# Fitting a nanobody to a DUF1844 protein

The surface this nanobody covers on its target, a bacterial DUF1844 domain-containing protein, is mostly helical, with a stretch of loop alongside. It mixes hydrophobic side chains with acidic and basic ones. Every structure and every verdict on binding here is computed rather than measured.

Target sequence: MEAGEAQSQEPAAEETAGQEQARSDDAPEISFSTFVIGLSTQALMHLGEIPNPLSGKVESALPVAKQMIDIIGILWEKTHGNLNQGEQKLMDDVLYDLRMRYVEAVKRK

Starting nanobody: QLQLVESGGGLVQAGGSMRLSCAASRNIYLYEMGWHRQAPGKQRELVAKIIGLIPTYADSVKGRFTISRDNTKNTVYLQMNSLKVEDTAVYYCAAREFKTKENYWGQGTQVTVSS

Predicted complex (target, then binder):
Amino acid sequence: MEAGEAQSQEPAAEETAGQEQARSDDAPEISFSTFVIGLSTQALMHLGEIPNPLSGKVESALPVAKQMIDIIGILWEKTHGNLNQGEQKLMDDVLYDLRMRYVEAVKRK
Amino acid sequence: QLQLVESGGGLVQAGGSMRLSCAASRNIYLYEMGWHRQAPGKQRELVAKIIGLIPTYADSVKGRFTISRDNTKNTVYLQMNSLKVEDTAVYYCAAREFKTKENYWGQGTQVTVSS
């Protein structure tokens, strides 16, 4: 049992009178799988499958999508032997699906 | 073809907490996932959605509800805290495939908040 505590005393300069809708506790827990999901979301956005969250518009940038997919491929190589079964399956599926979608996107244009 | 099955609903006292789960029949990373609800006599409304790592919430639930996902289990969750009687509704899991824009819905799970 411990009973110590430190108090950093500092007058709140302002007030939180602002906006606190889009801020704080919305962030997901960080894990390897959420990191991979974040990268895959960027790839999907540049493949033109997800709207840009700021503009609401679908905007394609295939060279950037390929770059993101290649980064995931580097992670696949560098994590070899170091992933649990769920993580490994996610990596395998994400990389395969994104590569296929990239090929399909290139063929449409 | 994507199947969604909700669970976790039930009766809870106001001020309490409840966690809903939505099990998907396949990987969900290619979908915008979300929760909607329909209270008696009202239209179905968005509660929360998540694209990648970015959640969005209806104003009425901000700060009380949290959407999360576990892609290794193909599952989306809705953690509901500080529940109010007006949160009483049937809650539906929803998915919209990014490429095709096709929408998929679960069967719904009842949440009843008693005072």

Residues are numbered sequentially along each chain, without an antibody numbering scheme. Each round edits the parent, meaning the best nanobody so far.

## CDR3 and the target's loop

Q: The binder's Phe98 rests against the target's Leu44 and Ile50. Does Phe98Leu improve predicted binding, or is it a liability?

A: It's a predicted liability. The variant has no reliable pose, but leucine may cover this hydrophobic patch less well in this parent.

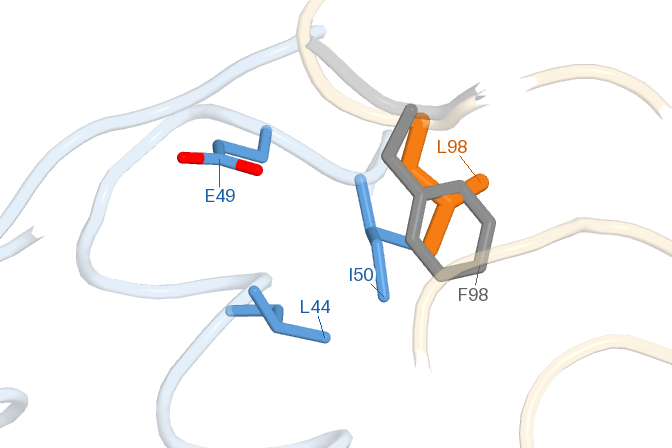
Phe98Leu, with the old side chain in gray, the new one in orange and the target's Leu44, Glu49 and Ile50 in blue. Each close-up shows one of several predicted models, with close polar atoms joined by dashes; the text counts only contacts that most of the models share.

Q: Next to Phe98, the binder's Lys99 touches the target's Glu49, forms a salt bridge with Glu104 and lies near Arg108. Does predicted binding get worse or better with Phe98Lys + Lys99Asn?

A: Worse, most likely. Placing a charge on a hydrophobic patch and removing a salt bridge could each contribute.

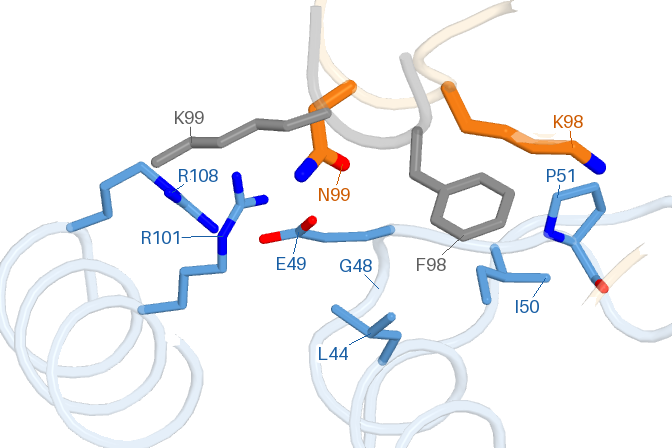
Phe98Lys + Lys99Asn near the target's Leu44, Glu49, Ile50, Arg101 and Arg108.

## CDR contacts along the helices

Q: Leu53, in the binder's CDR2, leans on the target's Thr34 and Ile37. How should Leu53Phe rank against the parent?

A: Below it, by prediction. Both side chains are hydrophobic, so the ring's bulk or shape is the likelier problem.

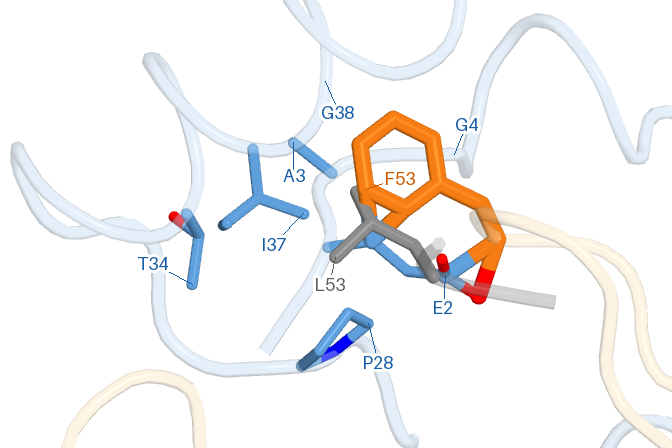
Leu53Phe beside the target's Thr34, Ile37 and Gly38.

Q: Tyr29, in CDR1, lies against the target's Ile37, Asp93, Val94 and Asp97, hydrogen bonding to Asp97 and the Asp93 backbone. The binder's Phe98 covers the target's Leu44 and Ile50. Tyr29Ser + Phe98Leu: keep or toss?

A: Toss; predicted binding worsens. Both edits shrink a side chain, which probably leaves less surface buried.

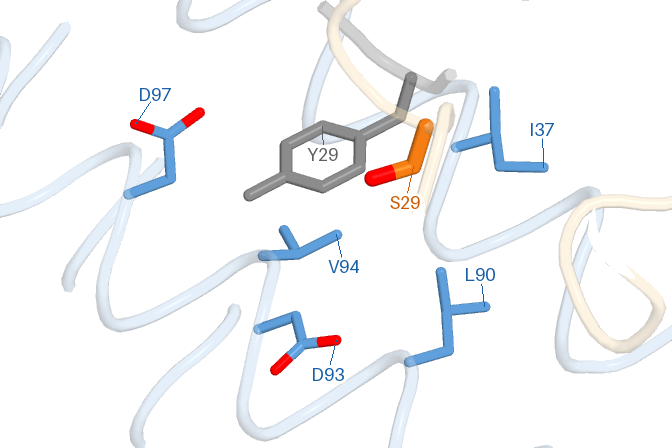
Tyr29Ser with the target's Ile37, Asp93, Val94 and Asp97.

Q: The binder's Lys99 pairs with the target's Glu104. What's the likely effect of Lys99Asn alone?

A: Likely a loss in computed binding. Neutral asparagine cannot form a salt bridge, which suggests that this attraction outweighs any repulsion from the target's Arg108.

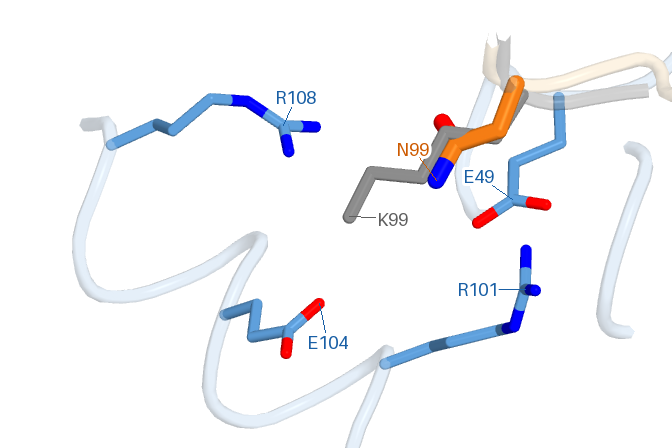
Lys99Asn among the target's Glu49, Arg101, Glu104 and Arg108.

Q: The binder's Leu53 meets the target's Thr34 and Ile37, while its Phe98 meets the target's Leu44 and Ile50. Is Leu53Phe + Phe98Leu an improvement or a liability?

A: A liability, as modelled. Each edit already ranks lower alone, and neither appears to compensate for the other.

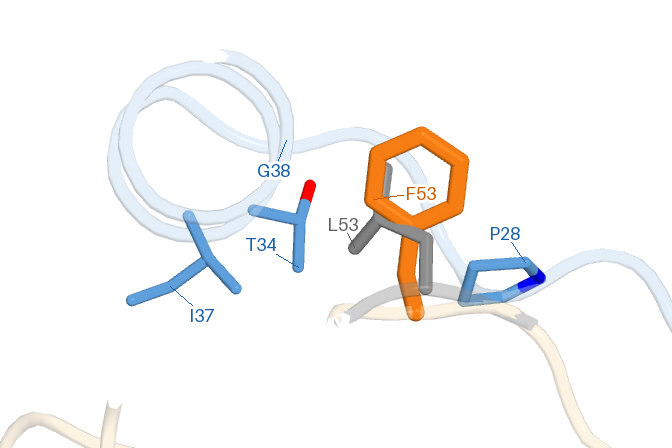
Leu53Phe near the target's Pro28, Thr34, Ile37 and Gly38.

Q: In CDR2, Leu53 touches the target's Thr34 and Ile37, whereas Tyr57 makes no lasting contact. Is binding expected to get worse or better with Leu53Asp + Tyr57Pro?

A: Worse, in all likelihood. Aspartate is costly to bury against isoleucine, and proline may distort the binder's backbone. Their effects cannot be separated here.

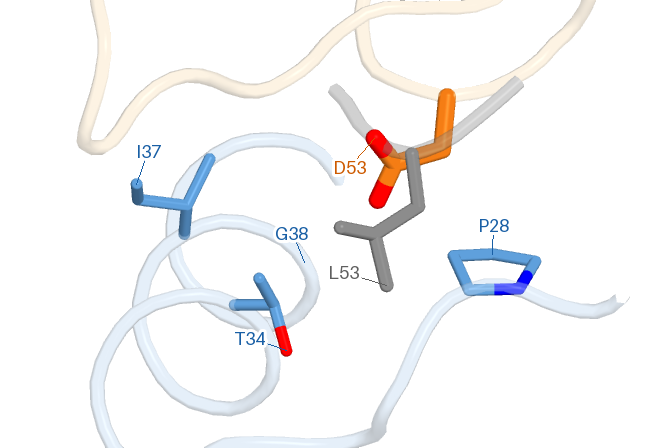
Leu53Asp beside the target's Thr34, Ile37 and Gly38.

Q: The binder's Tyr29 hydrogen bonds to the target's Asp93 and Asp97, and Gly52 in CDR2 just grazes the target's Ile37 and Thr41. Where should Tyr29Phe + Gly52Leu rank?

A: Below the parent in predicted binding. Phenylalanine lacks tyrosine's hydroxyl, and leucine may need more room than glycine leaves. Either could matter.

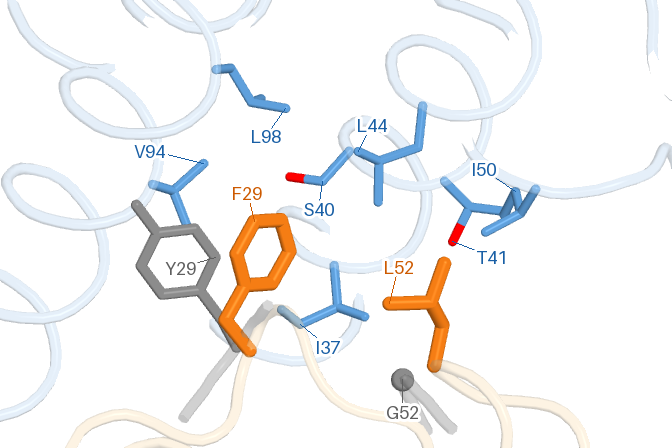
Tyr29Phe + Gly52Leu with the target's Ile37, Thr41, Leu44 and Val94.

Q: The binder's Tyr29 and Leu53 both touch the target's Ile37, and the tyrosine also reaches its Asp93, Val94 and Asp97. Keep or toss Tyr29Arg + Leu53Lys?

A: Toss; binding is expected to weaken. Despite the nearby aspartates, charged side chains probably make poor partners for the target's Ile37 and Val94.

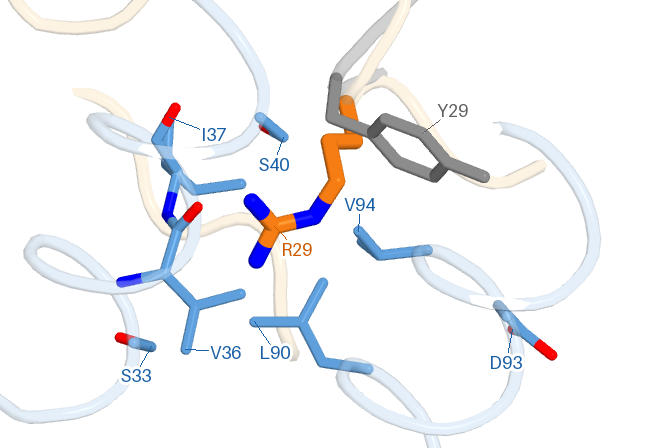
Tyr29Arg near the target's Ile37, Leu90, Asp93 and Val94.

Q: The binder's Tyr29 lays a ring on the target's Val94, as its Phe98 does on the target's Leu44 and Ile50. What is Tyr29Lys + Phe98Met likely to do?

A: Lower predicted binding. Trading both rings for flexible chains, one of them charged, may loosen the hydrophobic packing.

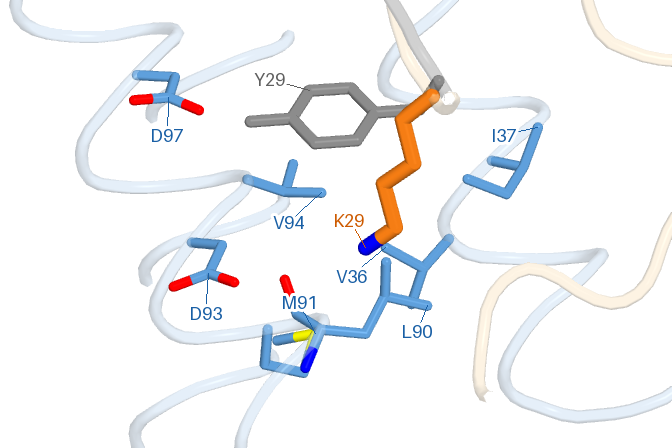
Tyr29Lys among the target's Ile37, Asp93, Val94 and Asp97.

Q: The binder's Gly52 only brushes the target's Ile37 and Thr41. Does Gly52Lys help binding, or is it a liability?

A: It's a computed liability. A light contact need not mean spare room. As with the earlier leucine, a large side chain may crowd the helix or disturb a backbone shape that glycine permits.

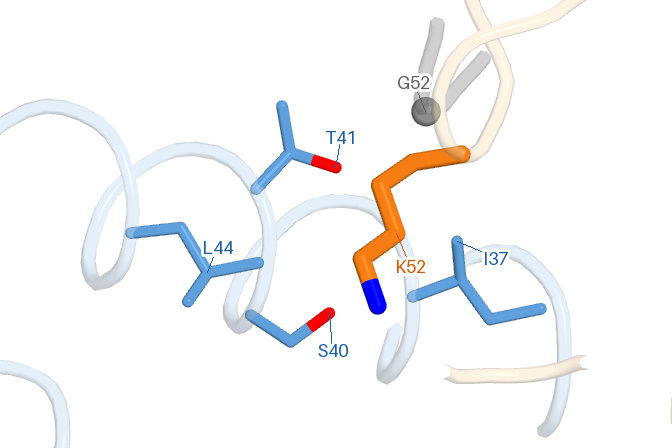
Gly52Lys beside the target's Ile37, Ser40, Thr41 and Leu44.

Q: Leu30, in CDR1, sits against the target's Leu44 and Arg101, while the binder's Tyr57 has no steady partner. Does Leu30Tyr + Tyr57Pro make predicted binding worse or better?

A: Most likely worse, so the starting design remains the parent. Tyrosine may be too large, or proline may strain CDR2. None of the variants so far can be placed reliably on the target, so these explanations all rest on the parent's contacts.

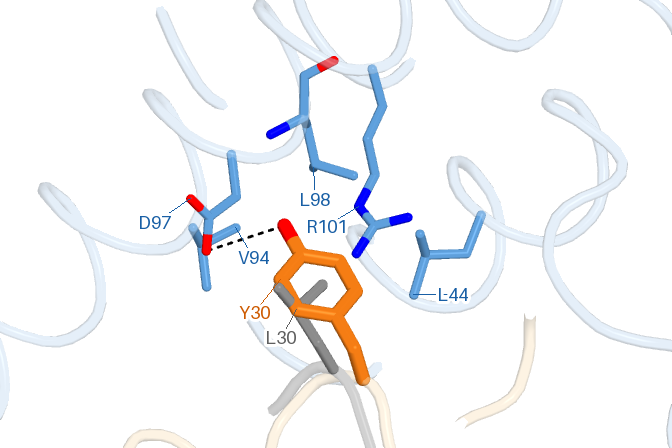
Leu30Tyr with the target's Leu44, Asp97 and Arg101.

## CDR1 and the target's aspartates

Q: The binder's Asn27 hydrogen bonds to the target's Asp93. How should Asn27Lys rank against the parent?

A: Above it in predicted binding, and it becomes the parent. Lys27 lies along the target's Asp93 and forms a salt bridge with Asp97. A long, positive side chain plausibly suits this acidic patch.

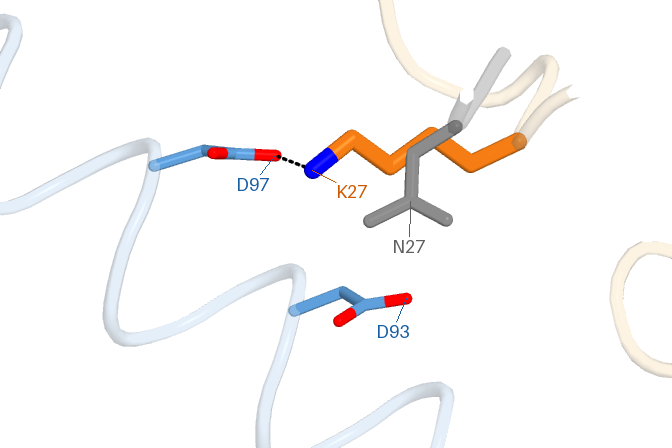
Asn27Lys beside the target's Asp93 and Asp97.

## Hydrophobic patches and their charged borders

Q: The binder's Tyr29 touches the target's Ile37 and hydrogen bonds to Asp97 and the backbone of Asp93 and Val94. The binder's Phe98 still covers the target's Leu44 and Ile50. Tyr29Leu + Phe98Tyr: keep or toss?

A: Keep; predicted binding improves, and both edits carry forward. The nanobody shifts on the target. Leu29 contacts the target's Val94 and Asp97, while Tyr98 adds the target's Glu49 to its partners. The binder's Lys27 gains a salt bridge with the target's Asp93, although its Glu97 nears the target's like-charged Glu49.

The hydrogen bonds of Tyr29 are evidently dispensable in this combination. The gain may come from the new seating as a whole, and neither edit can take sole credit.

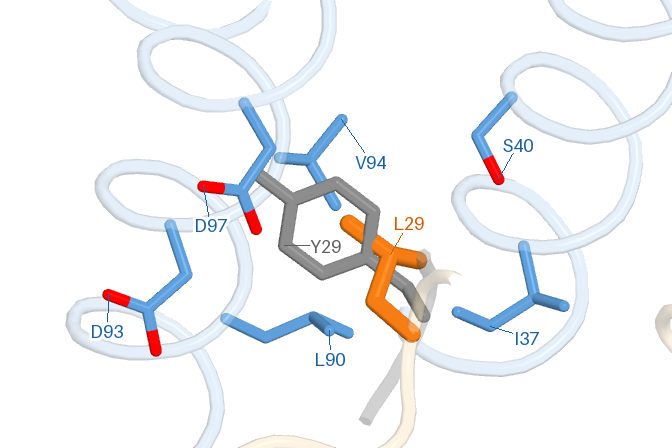
Tyr29Leu among the target's Ile37, Ser40, Asp93, Val94 and Asp97.

Q: The binder's Lys27 now pairs with the target's Asp93 and Asp97. Its Lys99 touches the target's Glu49 and Arg101 and pairs with Glu104. What's the likely effect of Lys27Asn + Lys99Arg?

A: Likely a gain in modelled binding, and both edits pass to the parent. The restored Asn27 touches the target's Asp93 and hydrogen bonds to Asp97, which the binder's Leu29 no longer contacts. Arg99 keeps the lysine's partners and stays near the positive charges of the target's Arg101 and Arg108. With salt bridges lost at position 27, the contacts do not explain the gain.

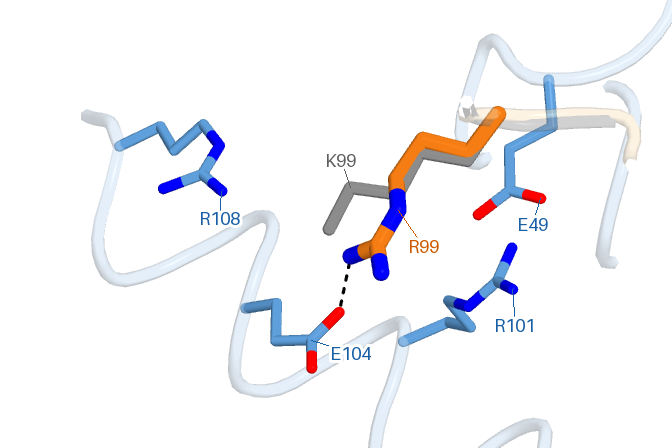
Lys99Arg near the target's Glu49, Arg101, Glu104 and Arg108.

Q: Ile51, in CDR2, touches the target's Ile50, and the binder's Tyr98 touches the target's Leu44, Glu49 and Ile50. Does Ile51Val + Tyr98Leu improve binding, or is it a liability?

A: It improves predicted binding, and both edits stay. Val51 still meets the target's Ile50, and the new Leu98 meets its Leu44 and Ile50. Elsewhere, the binder's Leu29 gains the target's Ser40 and Leu44, and its Leu53 gains the target's Gly38. The binder's Leu30 and Thr72 lose the target's Leu44 and Leu90, respectively.

Smaller side chains may let the loops settle differently against the helices. Leucine at binder position 98 ranks lower in the starting design, so its value probably depends on its neighbors, or the valine offsets its cost.

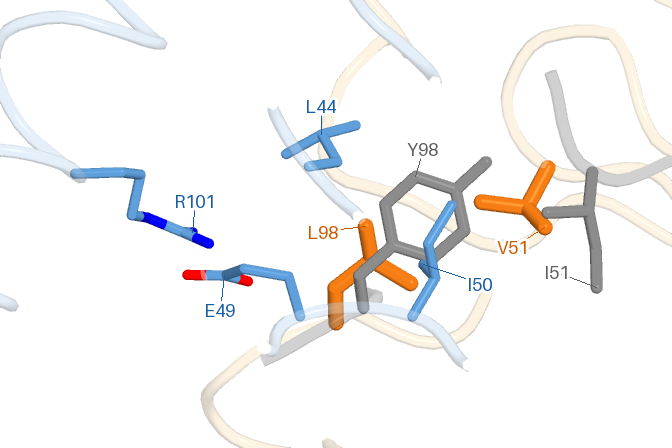
Ile51Val + Tyr98Leu with the target's Leu44, Glu49, Ile50 and Arg101.

## The whole interface

The best design differs from the start by Tyr29Leu + Ile51Val + Phe98Leu + Lys99Arg. It ranks far higher in predicted binding, with moderate confidence in its modelled interface.

Final nanobody: QLQLVESGGGLVQAGGSMRLSCAASRNILLYEMGWHRQAPGKQRELVAKIVGLIPTYADSVKGRFTISRDNTKNTVYLQMNSLKVEDTAVYYCAARELRTKENYWGQGTQVTVSS

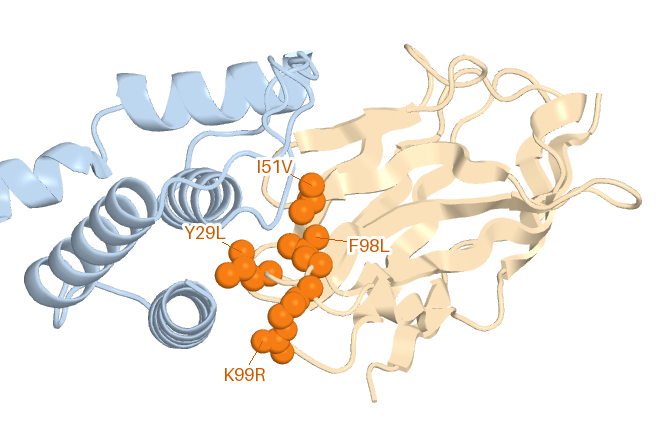
The final complex, with the target in pale blue, the binder in pale orange and the side chains that differ from the start as orange spheres.

The predictions favor a core of aliphatic side chains. The binder's Leu29 meets the target's Ser40, Leu44, Val94 and Leu98, and its Leu30 meets the target's Asp97 and Arg101. The binder's Val51 and Leu98 share the target's Ile50. In CDR2, Leu53 covers the target's Ile37 and Gly38 and makes a backbone hydrogen bond to Thr41, while Ile54 lies on the target's Thr41, Met45 and Pro53.

Around that core, they favor a positive residue at binder position 99 for the target's Glu104, and asparagine or lysine at 27 for its aspartates. The binder's Glu97, never edited, pairs with the target's Arg101.

They disfavor bulk at binder position 52, phenylalanine at 53 and asparagine at 99. Variants with a charge at 29, 53 or 98, tyrosine at 30 or proline at 57 also rank lower, though those edits appear only in combination.